# Fitting an antibody to the helices of ribonuclease VapC

This site on bacterial ribonuclease VapC mixes greasy side chains with glutamates along a largely helical surface. The chemical problem is to cover the nonpolar patches without stranding charged groups away from water or a partner.

Target sequence: MLLDSNIIIYAAQPENGRLREFVAEHEPKVSALSYVETLGYHRLTEIEQQFLEEFFSVSLVIPISQTVLEQAVALRQTRRMSLGDAIIAGTALSHNLKLVTRNIKDFQWIEGLQLLNPFEV

Starting antibody Fv: VH: EVQLLESGGGVVQPGGSLRLSCAASGFTISLNSMNWVRQAPGRGLEWVSAIFGFFEREYYADSVKGRFTISRDNSKNTLYLQMNSLRAEDTAVYYCAKKDRLRSGRRGGLAISYWGQGTLVTVSS VL: DIVMTQSPLSLPVTPGEPASISCRSSQSLIHFLGQIRLDWYLQKPGQSPQLLIYLASDRFSGVPDRFSGSGSGTDFTLKISRVEAEDVGVYYCMQFVGKRYTFGQGTRLEIK

Predicted starting complex, target first:
């Protein structure tokens, strides 16, 4: 499984303990992009920053490889999508990983990409 | 200021049970990674167990897995170690320890930087 | 689990002289962004352990600059440029690459 950056952000929120349990149970992989998208947020609290640093310290982080970039390019040439979404989807396709996201509709058009919404389980 | 105070150590027979407590102050225990580390008399440090703040999940050294249970009570800001089926080799001083974020200029690091004074557990017949 | 092996296990040192402690891991301790997941602790006689070095080379707050850490991959060194009487104790390396931590056996530093 690969986490969308937003899932990581939600898991750092105090009220989402069930989501943190889901993450701990499945031990999903994360993209190097998510490091920037989460820890780079200018309004992070000290507690949120500590949580995210701990999370990345123990997670398997997938680099943005040439293969990921080529997949992301191909996706953006097919349909309008954000740079972040293209890189996340490209990572999931390149590594044959199920993408964990709340925004199923943003990715469901992508053939060969398995999706999971952890809020609907 | 961060403070950790262990209690609940004592003498117990083999096969017995004991619960250790660690009262925390100066931070919120539910939001932080907490650890138990032990030291047998005249021996080195051995990591025993952790509960991670982010994952809300417990991890154990193989030597104690299935016998020890780490837990916390967020309303009391207290960490626990339930020790069952105790053996002579479990005799040690048990430390409560907090993993903390350390600033290092361009990079942040996480390390165990706060330790309690320890509580002695003696397992003997 | 990752095995941590320290040498020497006993280190008698004359005050004012340098000391060097080795730590070897059974696996690479390099993590995301090249961070080395290796800490050094000192336990002075009758005290709880205290953090000296984190991320292999970064001194913890209040640690004198005579202490330095180095190494990469699987081989690590703690150096004390000039040993002082207050440096007596047991030194431990620790890895924390995953969710399960392991310590080296400890190196007992004593003044001759």
């Amino acid at each position: 499984m690969l986490l969308d950056s937003n899932i990581i952000i939600y898991a750092a929120q105090p009220e989402n303990g069930r989501l943190r349990e889901f993450v701990a149970e499945h031990e999903p992989k994360v993209s190097a992009l998510s490091y920037v998208e989460t820890l780079g947020y200018h309004r992070l609290t000290e507690i949120e920053q500590q949580f995210l640093e701990e999370f990345f310290s123990v997670s398997l982080v997938i680099p943005i490889s040439q293969t990921v970039l080529e997949q992301a390019v191909a996706l953006r040439q097919t349909r309008r999508m954000s740079l972040g979404d293209a890189i996340i989807a490209g990572t999931a396709l390149s590594h044959n990983l199920k993408l964990v996201t709340r925004n199923i509709k943003d990715f469901q058009w992508i053939e060969g990409l398995q999706l999971l919404n952890p809020f609907e389980v | 200021e961060v403070q950790l105070l262990e209690s609940g150590g004592g003498v117990v027979q083999p096969g017995g049970s004991l619960r250790l407590s660690c009262a925390a102050s100066g931070f919120t225990i539910s939001l932080n990674s907490m650890n138990w580390v032990r030291q047998a008399p005249g021996r080195g440090l051995e990591w025993v167990s952790a509960i991670f703040g982010f994952f809300e999940r417990e991890y154990y050294a193989d030597s104690v897995k299935g016998r020890f249970t780490i837990s916390r009570d967020n309303s009391k800001n207290t960490l626990y170690l339930q020790m069952n089926s105790l053996r002579a080799e479990d005799t040690a001083v048990y430390y409560c320890a907090k993993k903390d974020r350390l600033r290092s200029g361009r990079r942040g690091g996480l390390a165990i930087s706060y330790w309690g004074q320890g509580t002695l557990v003696t397992v003997s017949s | 689990d990752i095995v941590m092996t320290q040498s020497p296990l006993s280190l008698p040192v004359t005050p004012g002289e340098p000391a060097s402690i080795s730590c070897r891991s059974s696996q690479s301790l390099i993590h995301f962004l090249g961070q080395i997941r290796l800490d050094w602790y000192l336990q002075k006689p009758g005290q709880s352990p205290q953090l000296l070095i984190y991320l292999a080379s970064d001194r913890f707050s209040g640690v004198p600059d005579r202490f330095s850490g180095s190494g990469s991959g699987t081989d690590f060194t703690l150096k004390i440029s000039r040993v002082e009487a207050e440096d007596v104790g047991v030194y431990y390396c620790m890895q924390f690459v995953g969710k399960r931590y392991t310590f080296g056996q400890g190196t007992r530093l004593e003044i001759k």

Numbering runs sequentially along each chain. Every structure here, and every gain, loss or tie, is a computational estimate rather than a measurement. Each trial modifies the template, meaning the best design so far.

## The light-chain loops and CDR-H2

Q: Trial 1. True or false: light-chain H31F + G98Q binds less tightly than the template.

A: False; predicted binding is roughly equal, so the template stays. In CDR-L1, F31 gives up histidine's hydrogen bond to the target S57 backbone, while Q98 in CDR-L3 finds no lasting partner. New backbone hydrogen bonds, from light-chain R37 and K99 to target S57 and V58, may compensate.

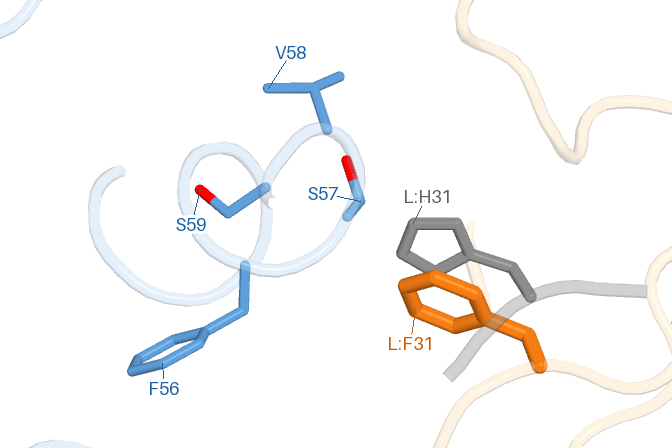
Light-chain H31F near target F56, S57 and S59, with the old side chain gray, the new one orange and target residues blue. Only one of the repeated predictions is pictured each time, with dashes for its possible hydrogen bonds; the text counts only contacts that most of the models share.

Q: Trial 2. Imagine the template with heavy-chain F55L + E56L + light-chain F32L. How would its affinity compare?

A: Predicted affinity is lower, and the variant is dropped. In the template, heavy-chain F55 rests on target V23, A24, F55 and V58, heavy-chain E56 pairs with target R20, and light-chain F32 covers target A32, Y35 and V61. The variant cannot be placed reliably, so contacts cannot identify the cause.

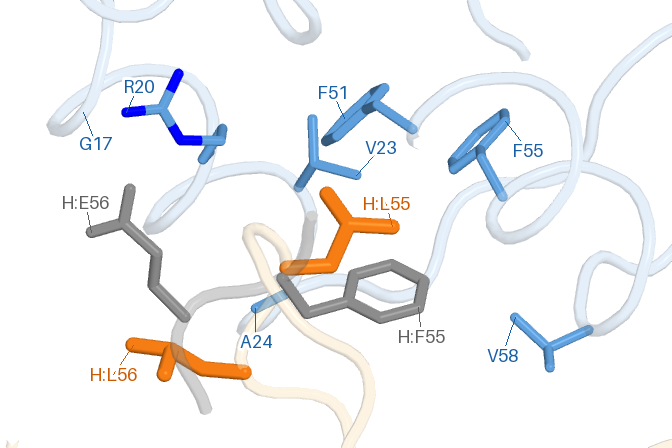
Heavy-chain F55L + E56L near target R20, V23, F55 and V58.

Q: Trial 3. Does heavy-chain F54L + R57K improve recognition?

A: No; modelled recognition is about the same, and the template stands. In CDR-H2, F54 spans target A11, A12, F51 and F55, whereas the smaller leucine keeps only F51. K57 preserves the hydrogen bond to the target A24 backbone and adds a salt bridge to target E27, perhaps offsetting that loss.

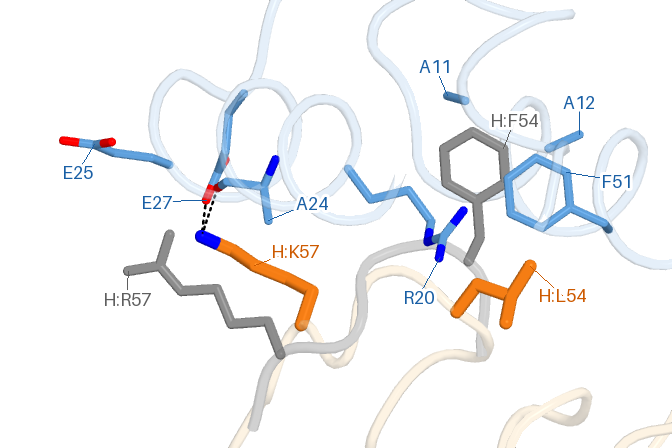
Heavy-chain F54L + R57K near target A11, A12, E27 and F51.

Q: Trial 4. Does heavy-chain G53S + light-chain H31F + F32L improve or worsen binding?

A: Neither; it is predicted to be neutral and is not kept. S53 gains a hydrogen bond to target E54, while F31 trades its hydrogen bond for packing on target F56 and S57. L32 reaches the same target residues as phenylalanine, suggesting that this patch needs no ring.

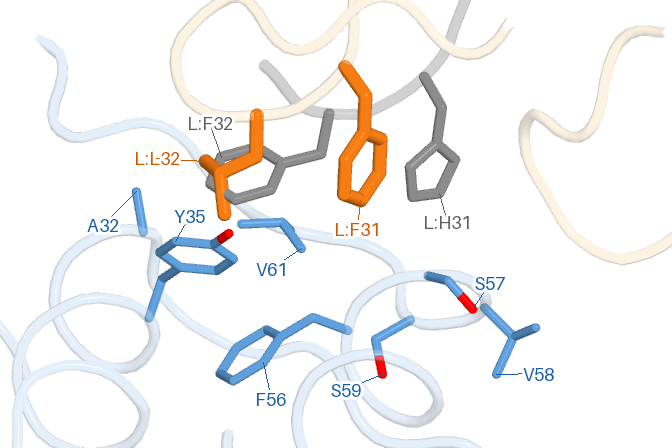
Light-chain H31F + F32L near target A32, Y35, F56, S57 and V61.

## Around target F51, E54 and F55

Q: Trial 5. With heavy-chain G53A + F55L + light-chain G98R, would the complex be more or less stable?

A: More stable, by prediction, and this becomes the template. Heavy-chain A53 and L55 both make backbone hydrogen bonds to target E54, with L55 shifting from target V23 and A24 toward F51. Where glycine only grazed target V58, light-chain R98 bonds to its backbone and leans on target L60. These gains apparently outweigh lost contacts with target E46, I47 and Q50, though no single substitution can take the credit.

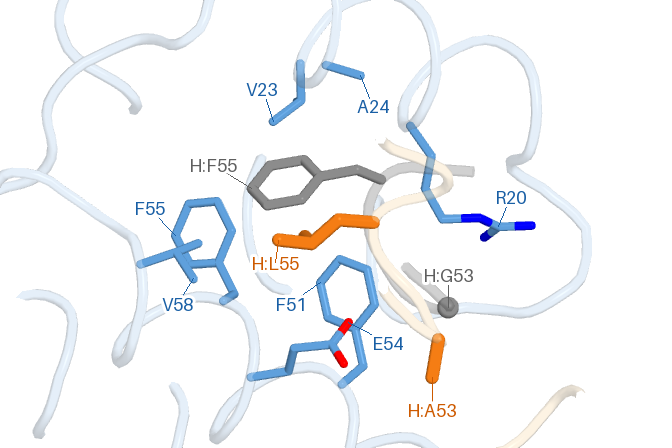
Heavy-chain G53A + F55L near target F51, E54, F55 and V58.

Q: Trial 6. True or false: heavy-chain F54Q binds less tightly than the template.

A: True, according to the prediction, so F54 stays. Here phenylalanine lies against target Q50, F51 and E54, while glutamine retains only F51. The backbone hydrogen bonds from heavy-chain positions 54 and 55 to target E54 both vanish. A flexible, polar amide probably seats this loop less well than a ring.

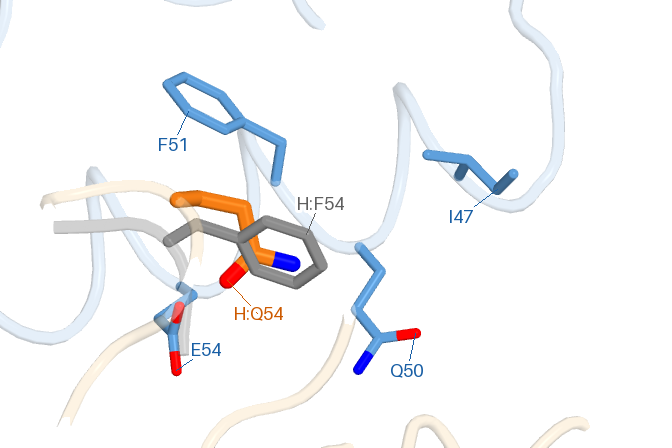
Heavy-chain F54Q near target Q50, F51 and E54.

Q: Trial 7. Picture heavy-chain L31I + L55K + light-chain H31G in the template. How would affinity compare?

A: Computed affinity falls, and the variant is discarded. I31 in CDR-H1 sits more firmly on target I47, but K55 abandons leucine's contacts with target F51, E54, F55 and V58, and G31 loses target S57. The antibody also shifts position. Placing a charge against a greasy patch is one plausible cause.

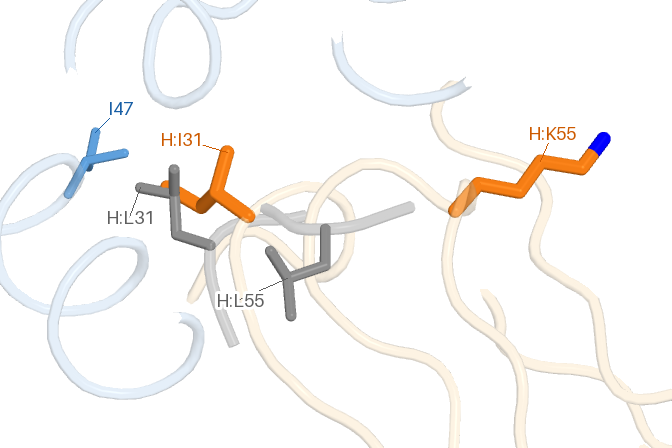
Heavy-chain L31I + L55K with target I47, the old binder laid onto the new pose.

Q: Trial 8. Does heavy-chain R57K + G108V improve recognition?

A: Yes, predicted recognition improves, and both substitutions enter the template. K57 keeps arginine's bonds to target A24 and E27. In CDR-H3, V108 rests against target E53, where glycine had no lasting contact. Heavy-chain L55 moves onto target R20, V23 and A24, giving up V58 and its bond to E54. Valine's added surface may help, but it is not tested alone.

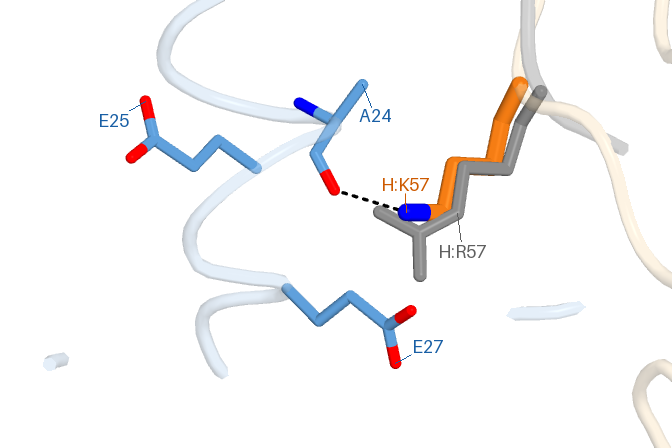
Heavy-chain R57K near target A24 and E27.

Q: Trial 9. Can you tell whether heavy-chain F52Y + light-chain K99Q helps or hurts binding?

A: Neither; the prediction looks neutral, leaving the template unchanged. Y52 covers target E54 and V58 just as phenylalanine does. Q99 replaces a salt bridge to target E27 with a hydrogen bond, so that carboxylate still has a partner. Heavy-chain F54 slips from target A11 and A12 toward Q50.

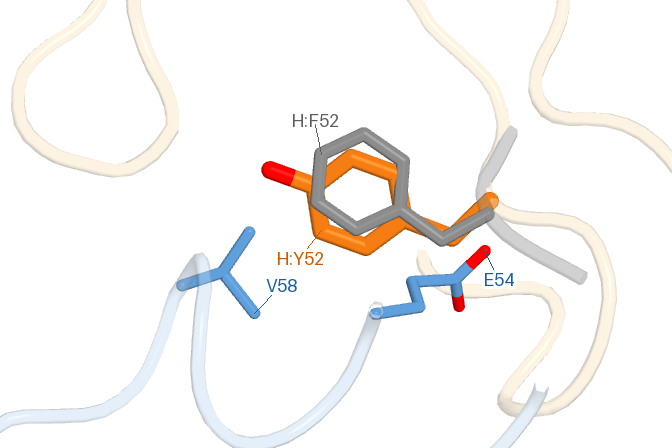
Heavy-chain F52Y near target E54 and V58.

## CDR-H3 and the acidic helix face

Q: Trial 10. If heavy-chain R101K + light-chain R37Q went in, would the complex be more or less stable?

A: Less stable, as modelled, so neither is kept. R101 bridges target E46 and E53 and touches Q50, whereas lysine holds only E53. Q37 gains a hydrogen bond to the target S57 backbone, but heavy-chain K57 and light-chain R98 lose theirs to target A24 and V58. The cost may therefore be spread across the interface.

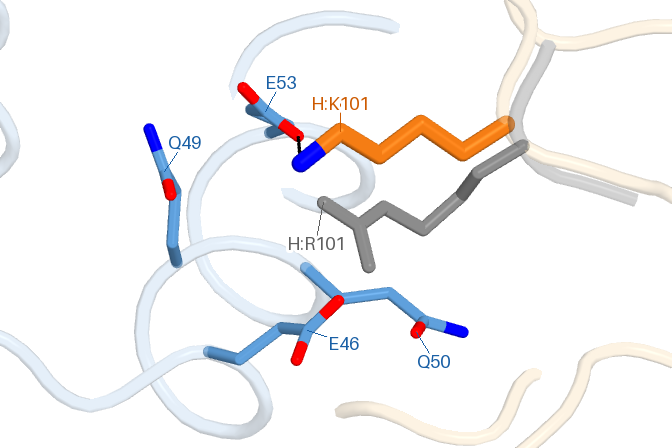
Heavy-chain R101K near target E46, Q50 and E53.

Q: Trial 11. True or false: heavy-chain L31V + F54Y + R101P binds less tightly than the template.

A: True; predicted binding weakens, and the template stays. V31 trades target F51 for I47, and Y54 keeps the ring's contacts while adding a hydrogen bond to the target I8 backbone. Proline retains target Q50 but cannot donate a hydrogen bond to either glutamate. That may be costly, as may the renewed loss of the bonds to target A24 and V58.

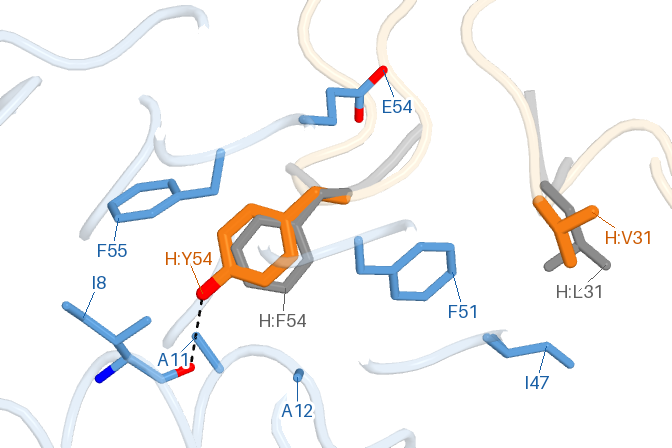
Heavy-chain L31V + F54Y near target I8, A11, I47 and F51.

Q: Trial 12. Imagine a binder differing from the template only by heavy-chain R101H. How would its affinity compare?

A: Predicted affinity is higher, making this the new template. Histidine stays against target Q50 and hydrogen-bonds to target E53, giving up both of arginine's salt bridges. The contacts alone do not explain the gain. A compact polar ring may simply be easier to immobilize than a long, flexible chain.

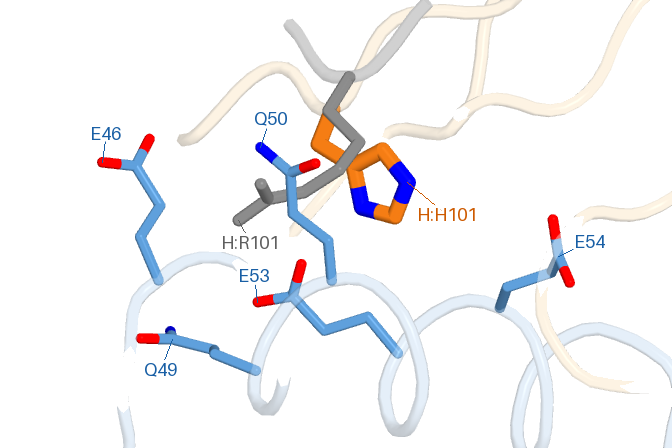
Heavy-chain R101H near target E46, Q50 and E53.

Q: Trial 13. Does heavy-chain L110K + light-chain L33V + V97P improve recognition?

A: No; predicted recognition is far worse, and the variant is dropped. K110 keeps leucine's contact with target S57 and adds packing and a hydrogen bond to target E53's backbone. V33 still meets target Y35, and P97, like valine, only brushes target S57. Nothing here explains so large a fall, though a sheltered charge or proline-induced loop strain might contribute.

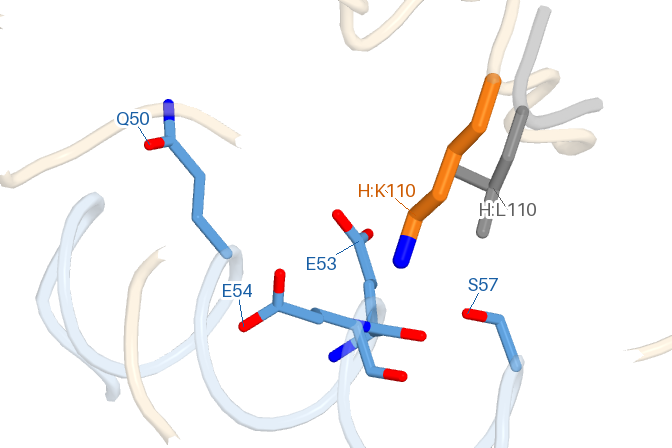
Heavy-chain L110K near target E53 and S57.

## CDR-H2 and the neighbouring loops

Q: Trial 14. Does heavy-chain E56L + light-chain K99Q improve or worsen binding?

A: It is predicted to worsen binding and is not kept. E56 has no lasting partner in this template, and leucine merely grazes target R20. Q99 rests on target V58 and, unlike in trial 9, leaves E27. Heavy-chain F54 also loses its backbone bond to target E54. Either loss could matter.

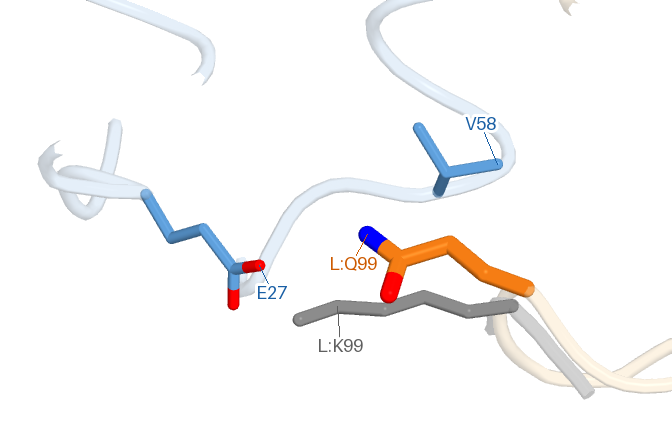
Light-chain K99Q near target E27 and V58.

Q: Trial 15. Would heavy-chain F54L + L110H make the complex more or less stable?

A: Less stable, by computation, so the template stands. H110 adds target E53 to leucine's contact with S57, but L54 keeps only target F51, losing A11, A12, F55 and the bond to E54. Trial 3 tolerates a similar loss, possibly because it gains a salt bridge. Here, H110 could also share the blame.

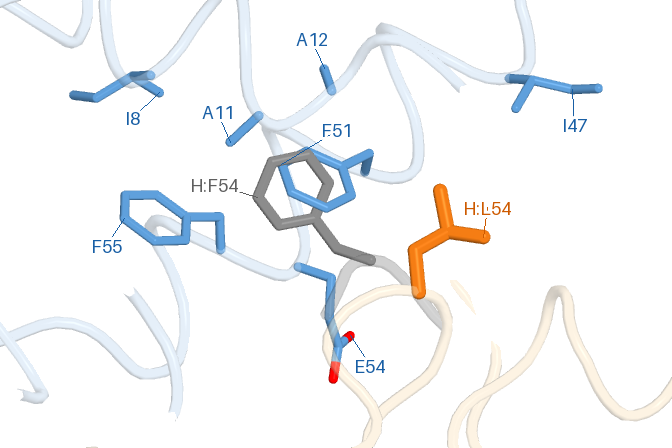
Heavy-chain F54L near target A11, A12, F51 and F55.

## What this target wants

The best design comes from trial 12 and carries heavy-chain G53A + F55L + R57K + R101H + G108V + light-chain G98R. It is predicted to bind far better than the start, with moderate confidence in the modelled interface.

Final design: VH: EVQLLESGGGVVQPGGSLRLSCAASGFTISLNSMNWVRQAPGRGLEWVSAIFAFLEKEYYADSVKGRFTISRDNSKNTLYLQMNSLRAEDTAVYYCAKKDHLRSGRRVGLAISYWGQGTLVTVSS VL: DIVMTQSPLSLPVTPGEPASISCRSSQSLIHFLGQIRLDWYLQKPGQSPQLLIYLASDRFSGVPDRFSGSGSGTDFTLKISRVEAEDVGVYYCMQFVRKRYTFGQGTRLEIK

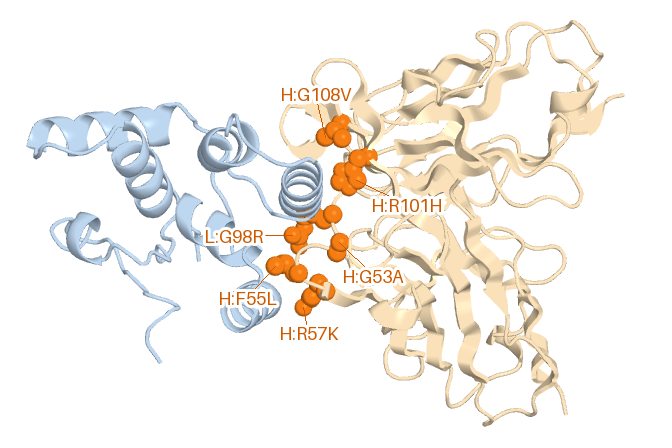
The final complex, with the target pale blue, the binder pale orange and side chains differing from the start as orange spheres.

The predictions favor a nonpolar CDR-H2. Heavy-chain F54 covers target A11, A12, F51 and F55, flanked by an aromatic at 52 and leucine at 55, while the backbones of A53 and F54 bond to target E54. Light-chain F32 and L33 provide a second greasy contact around target Y35.

Around these patches, they favor polar partners: heavy-chain K57 and light-chain K99 for target E27, and light-chain R98 for the target V58 backbone. Target E53 is met by heavy-chain H101, R103 and V108, with L110 on nearby target S57.

They argue against glutamine at heavy-chain 54 and, less certainly because other substitutions accompany them, against lysine at heavy-chain 55, 101 or 110 and proline at heavy-chain 101 or light-chain 97. Avoid choosing by salt bridges alone: at heavy-chain 101, the predictions prefer histidine's hydrogen bond to arginine's charge pairs.